The target is profilin-1 (pfn-1) from Caenorhabditis elegans.

Target sequence: MSGWNAYIDTMTAAAPSIKRCAIVGAADGSVWARTEADNVFKASEEELKTFVALFNDVTQVPAKGADIEGVHYVVPRTEESLIFGKKENTGFFAVKTKSAVLIAVYEGPNEVAAQVRKAVESMQTYLNNAGY

Starting nanobody, numbered sequentially along the chain: EVQLVESGGGLVQPGGSLTLSCAASGFTFDNYALAWYRQAPGKKRELVAGISSGGDTVYADSVKGRFTISRDNAKNSVYLQMNSLRAEDTAVYYCAAPTPPPEGYGFDYWGQGTLVTVSS

The predicted pose of the binder on its target:
């Protein structure tokens, strides 16, 4: 296993409700790895650049919500390194590490959202400890 | 402590209208997004509408164009105007808010609910 794809596989295995996810550069939104094939993560470069910039001041995000993959989500609240959003039976969690933003889009009721948060935060901790 | 109290449910005929209200207390209302969920018999709760702290809204496709969520920060209240009601809108409707940090994963705190029945 090479590159960043192993981390994608780890997150999706830890939380099966994740439909799509990506690891992107925190500075510019460049895609380091993403889900592919039938579950391709479909955000544009411009959208990802805008999205990662939200972490420059997370306190402003709940007022406007956030867009990912062309979908607008309401953001209930934020934490310093965490943004999450909801729309219908879907949502996302995004966490920032030293160098990256991890994004997971999931489907399902609120009961599965806790699994998704745990999966992305576990990977956040792992990458931060590894210097990323 | 967070409290959310829904009101305004009742029996209404198809095509009718209702306004649901939710009074909130125990948190910094102005800083949080709020939502309405519903749960029909035998189904899981589903998001109906959400409203950001700044007033931006999202809706389930099944209610888009018929329901309107709004908020009044001065009264710590959120509302759901429901028009053109259909039998499939029959459900218990819940006002929902996020749990304050460091816990939470969405709209994970709920009121007691208010029953809406759409029947001829």
């Amino acid at each position: 296993m090479s590159g960043w794809n192993a981390y994608i596989d780890t997150m999706t295995a830890a939380a099966p409700s994740i439909k799509r996810c990506a690891i992107v550069g925190a500075a510019d939104g460049s895609v380091w790895a993403r889900t592919e094939a039938d579950n391709v993560f479909k955000a544009s470069e411009e959208e990802l650049k805008t999205f990662v910039a939200l972490f420059n001041d997370v306190t402003q995000v709940p007022a406007k919500g956030a867009d990912i993959e062309g979908v607008h989500y309401v953001v209930p609240r934020t934490e310093e390194s965490l943004i999450f959003g909801k729309k219908e039976n879907t949502g996302f969690f995004a966490v920032k590490t030293k160098s990256a933003v991890l994004i997971a889009v999931y489907e399902g009721p609120n009961e599965v959202a806790a699994q998704v948060r745990k999966a992305v935060e576990s990977m956040q901790t792992y990458l931060n400890n590894a210097g990323y | 402590e967070v409290q959310l109290v829904e009101s305004g449910g009742g029996l209404v005929q198809p095509g009718g209208s209702l306004t649901l209200s939710c009074a909130a207390s125990g948190f910094t209302f102005d800083n949080y997004a709020l939502a309405w969920y519903r749960q029909a018999p035998g189904k899981k709760r589903e998001l109906v509408a959400g409203i950001s702290s700044g007033g931006d809204t999202v809706y389930a496709d099944s209610v888009k164009g018929r329901f309107t969520i709004s908020r009044d920060n001065a009264k710590n209240s959120v509302y759901l105007q429901m028009n053109s009601l259909r039998a499939e809108d029959t459900a218990v409707y819940y006002c929902a808010a996020p749990t304050p940090p460091p816990e939470g994963y969405g709209f994970d705190y709920w009121g007691q609910g208010t029953l809406v029945t759409v029947s001829s």

All structures and outcomes here are computed predictions, and none has been measured.

## Mutant 1: D56S/A60M/T99K

The binder's Asp56, in CDR2, grazes target Ala63, Lys64 and His72. Its framework Ala60 rests on target Glu88, and the backbone of its CDR3 Thr99 hydrogen-bonds to target Arg77. The predicted effect is neutral, so the start remains the running best. Ser56 stays peripheral, Met60 only brushes Glu88, and Lys99 keeps the backbone bond.

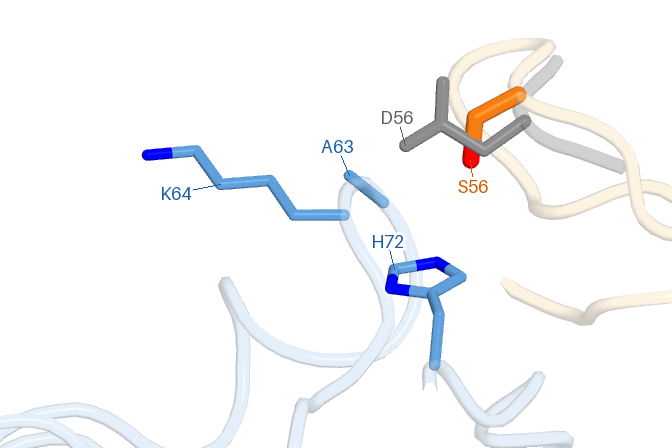
D56S beside target Ala63, Lys64 and His72, with the old side chain gray, the new one orange and the target blue. Each close-up shows one of several predicted models, with close polar atoms joined by dashes; the text follows the consensus of the predictions, so the two can differ.

## Mutant 2: F107K

In CDR3, Phe107 lies against target Val74, Pro76 and Lys86, and its backbone bonds to target Asn110. The mutant is expected to be a weaker binder and is dropped. Lys107 cannot be placed reliably, but a positive charge probably suits neither the nonpolar patch nor the neighboring lysine.

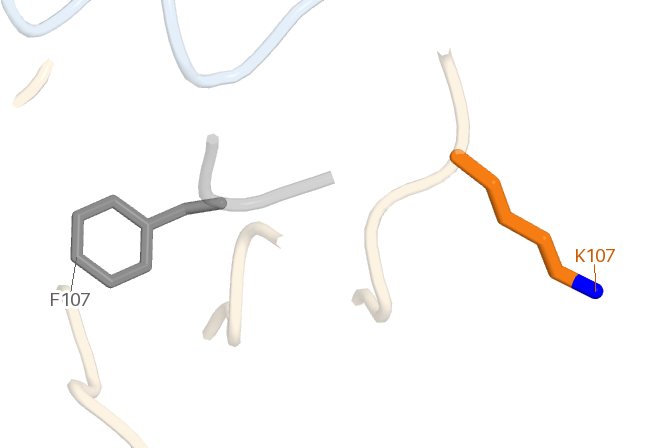
F107K, with the old binder laid onto the new pose.

## Mutant 3: Y59F

Tyr59 of CDR2 skims target Lys87 and Glu88. Removing its hydroxyl leaves the prediction level, and the swap is not kept. The Phe59 backbone bonds to Lys87 and binder Asp56 to target His72, perhaps offsetting the loss of binder Phe107's bond to target Asn110.

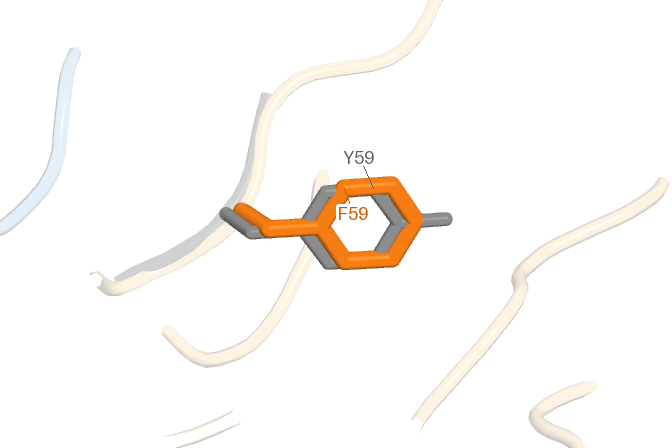
The Y59F swap.

## Mutant 4: D56S/A60M/T99S

Binder Asp56 again starts near target His72, Ala60 on target Glu88, and Thr99 bonded to target Arg77. This mutant comes out slightly behind in the prediction and is set aside. Its contacts are unchanged and offer no explanation. Only position 99 separates it from mutant 1, suggesting a small preference for lysine over serine.

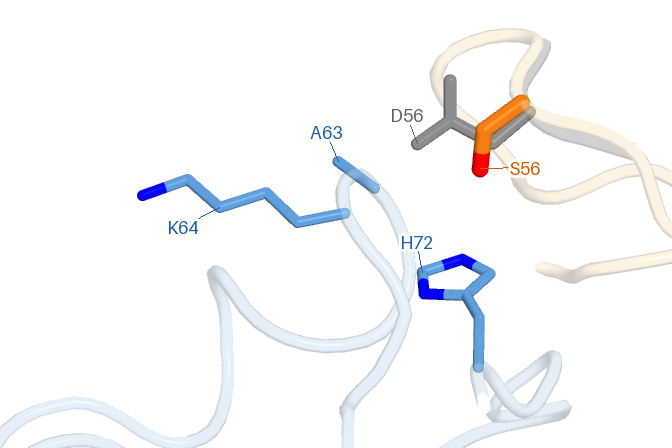
D56S with target Ala63, Lys64 and His72.

## Mutant 5: A60M/T99K/Y105I

Two swaps from mutant 1 join one at CDR3 Tyr105, which covers target Phe93, Asn110, Ala113 and Ala114. The predicted effect is slightly positive, making this the running best. Ile105 covers the same residues, so this largely nonpolar patch apparently does not require a ring. Met60 loosens contact with target Glu88, and Lys99 retains its backbone bond. No swap can be credited alone.

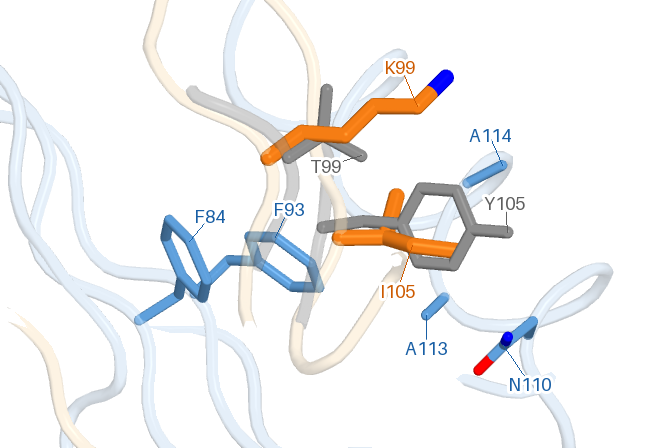
Y105I/T99K with target Phe84, Phe93, Asn110, Ala113 and Ala114.

## Mutant 6: N31D/S52G/P100E/I105Y/Y109S

In the binder, CDR1 Asn31 grazes target Pro62 and Pro76, and CDR2 Ser52 bonds to the backbone of target Ala63. In CDR3, Pro100 brushes target Arg77, Ile105 covers the patch around target Ala113, and Tyr109 makes no lasting contact. The mutant is expected to be a far stronger binder and becomes the running best.

Gly52 gives up the bond, while binder Ser53 now presses on target Pro62, and binder Asp56 contacts and hydrogen-bonds to target His72. Glycine may let CDR2 settle closer, although the five swaps are not separated. Tyr105 lies on target Ala113, Ala114 and Arg117, while Asp31, Glu100 and Ser109 touch little or nothing.

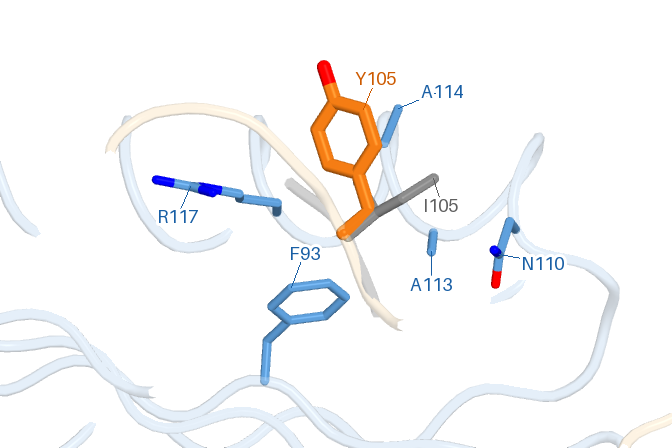
I105Y with target Phe93, Asn110, Ala113, Ala114 and Arg117.

## Mutant 7: L34M/G55D

Leu34 of CDR1 lies outside the interface, and Gly55 of CDR2 just reaches target Ala63. Predicted binding hardly moves, and neither swap is kept. The new side chains add no contacts, though binder Tyr105 shifts from target Arg117 toward Phe93 and Asn110.

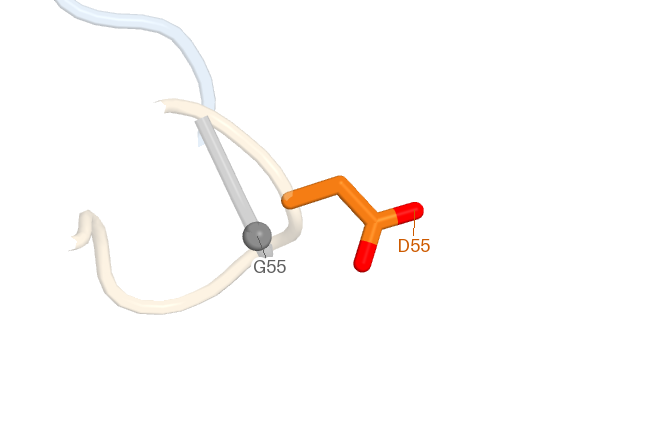
The G55D swap.

## Mutant 8: I51V/G54A

Within CDR2, Ile51 lightly touches target Val74, and Gly54 skims target Pro62 and Ala63. The mutant comes out level in the prediction, so the running best stands. Ala54 rests on Ala63, binder Val58 meets target Lys87, and binder Tyr105 shifts as in mutant 7, all apparently for little net gain.

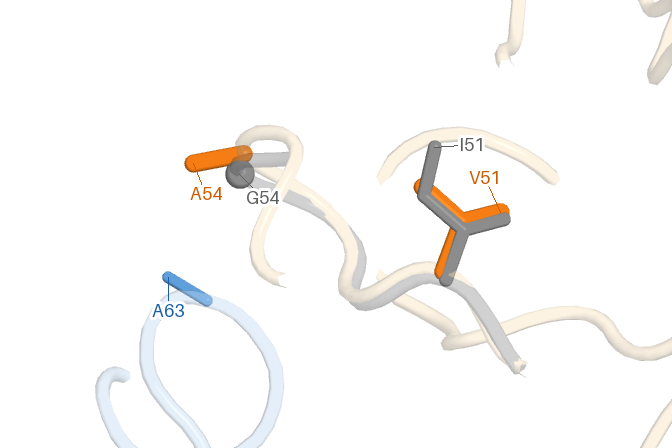
G54A/I51V with target Ala63.

## Mutant 9: Y105W

The binder's Tyr105 sits on a target helix at Ala113, Ala114 and Arg117. With tryptophan, the predicted effect is strongly negative, and tyrosine stays. Trp105 leaves the alanines and contacts target Arg77, Leu82, Phe93 and Arg117. In CDR1, Tyr32 loses target Arg77, and Ala33 loses both its backbone bond and its packing with target Pro76. Since isoleucine and tyrosine both fit, the larger indole probably outgrows the site and pries CDR1 away.

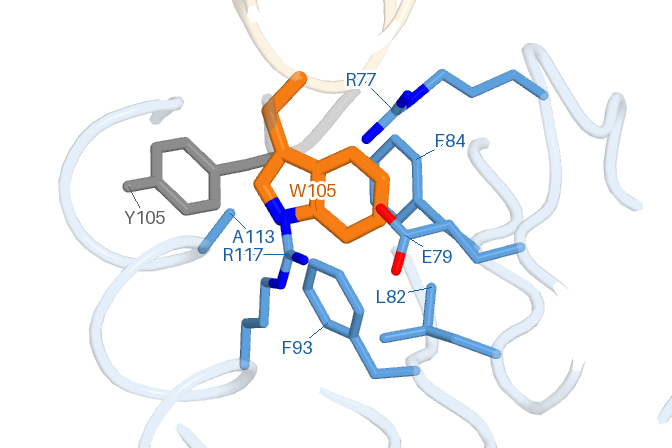
Y105W among target Arg77, Glu79, Leu82, Phe84, Phe93, Ala113 and Arg117.

## Mutant 10: D30N/I51V/S109Y

Binder Asp30 and Ser109 have no stable partner on the target, and Ile51 grazes target Val74. This mutant comes out ahead in the prediction and is the new running best. The swapped residues remain as remote as before. Binder Val58 gains contact with target Lys87, but did so without benefit in mutant 8, so the contacts leave the gain unexplained.

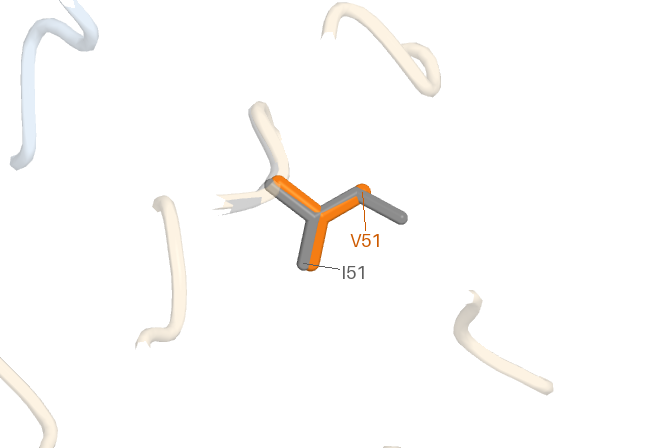
The I51V swap.

## Mutant 11: D31V/G54A

Binder Asp31 and Gly54 both brush target Pro62, and Gly54 also reaches target Ala63. The mutant is expected to bind about equally well and is not adopted. Val31 stays marginal and Ala54 settles on Ala63, a gain possibly offset as binder Tyr59 loses a backbone bond to target Lys87.

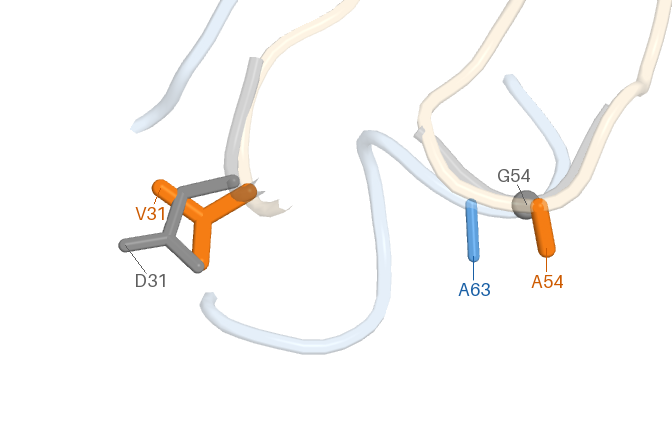
G54A/D31V with target Ala63.

## Mutant 12: D31V/S53T

Binder Asp31 skims target Pro62, while CDR2 Ser53 rests on that proline and bonds to its backbone and that of target Ala63. The predicted effect is negligible, and the running best holds. Val31 now grazes target Pro76. Thr53 preserves all of serine's contacts, probably because it keeps a hydroxyl and adds little bulk.

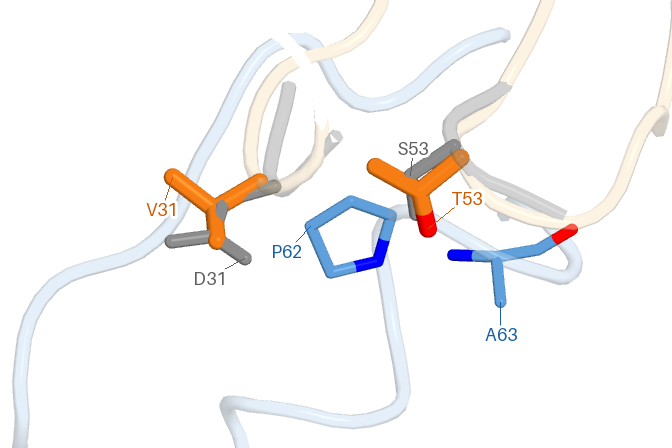
S53T/D31V with target Pro62 and Ala63.

## Mutant 13: Y32W/E100L/G106Y

Tyr32 of CDR1 leans on target Arg77, which CDR3 Glu100 only brushes. Binder Gly106 lies at the fringe of target Pro76, Phe84 and Lys86. The mutant falls far behind in the prediction and is discarded. Its pose is too uncertain to assign contacts. Crowding at position 106 or 32 is plausible, but no single swap can be blamed.

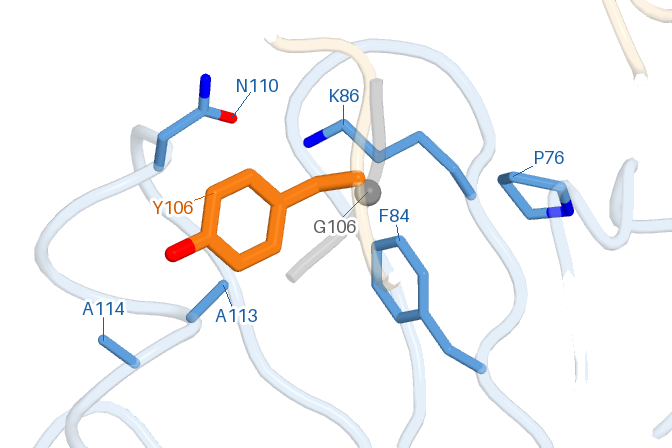
G106Y with target Pro76, Phe84, Lys86, Asn110, Ala113 and Ala114.

## Mutant 14: L34M

Binder Leu34, which makes no lasting target contact, is now swapped alone. The prediction is essentially unchanged, and leucine stays. Met34 also remains off the interface, as might be expected of one nonpolar side chain replacing another.

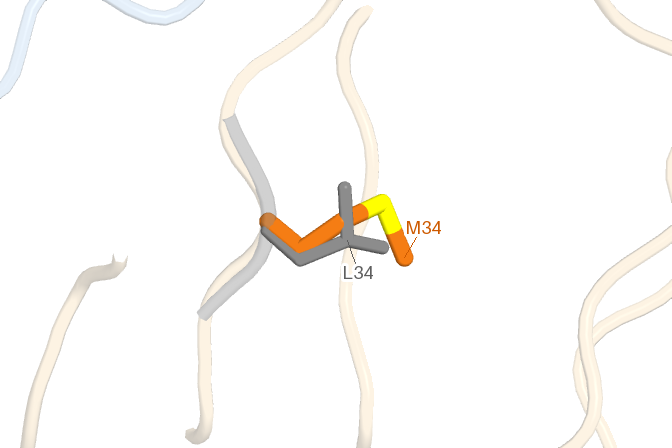
The L34M swap.

## Mutant 15: G54A/P101A

Binder Gly54 skims target Pro62 and Ala63, and CDR3 Pro101 lies against target Arg77 and Glu79. The mutant draws level in the prediction and is not kept. Ala54 contacts Ala63, while Ala101 keeps Glu79 but loses Arg77. The proline ring therefore seems dispensable, at least alongside G54A.

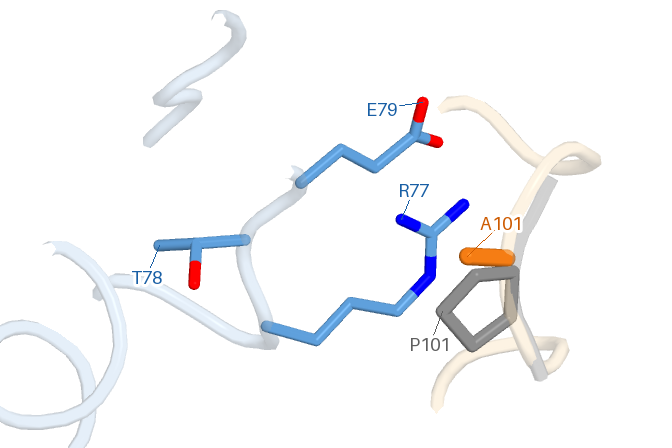
P101A with target Arg77, Thr78 and Glu79.

## What the predictions favor

The overall best is mutant 10, which differs from the start by D30N/N31D/I51V/S52G/A60M/T99K/P100E. It is expected to be a far stronger binder than the start, and its interface is modelled with confidence.

Final sequence: EVQLVESGGGLVQPGGSLTLSCAASGFTFNDYALAWYRQAPGKKRELVAGVGSGGDTVYMDSVKGRFTISRDNAKNSVYLQMNSLRAEDTAVYYCAAPKEPPEGYGFDYWGQGTLVTVSS

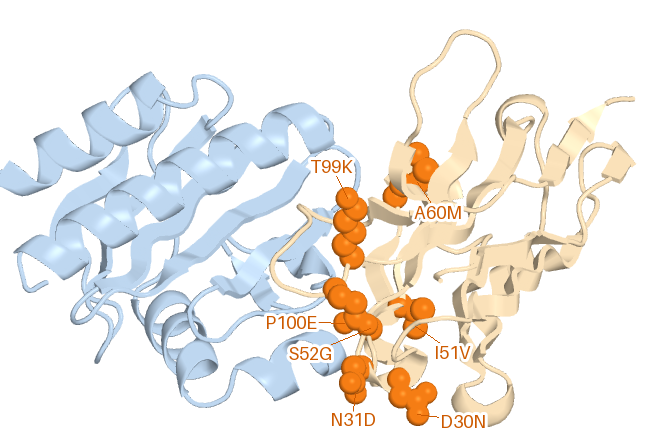
The final complex, with the target pale blue, the binder pale orange and side chains that differ from the start as orange spheres.

The predictions favor a binder that surrounds target Pro76 and Arg77, using packing from its Tyr32, Ala33 and Pro98 and backbone bonds from positions 33, 99 and 103. The binder backbone at 102 and 104 also holds target Arg117. Phenylalanine suits position 107, over target Val74, Pro76 and Lys86, and tyrosine or isoleucine suits 105, against target Ala113 and Ala114.

In CDR2, the favored design has a small hydroxyl side chain at 53 for target Pro62 and Ala63, aspartate at 56 for target His72, and valine at 58 along the same target strand. Glycine at 52 may help, though it arrives only as part of a group.

The predictions argue against lysine at 107, tryptophan at 105, and the combined swaps Y32W/E100L/G106Y. Small changes at the rim, such as alanine at 54, bring no evident predicted gain even when they add a contact.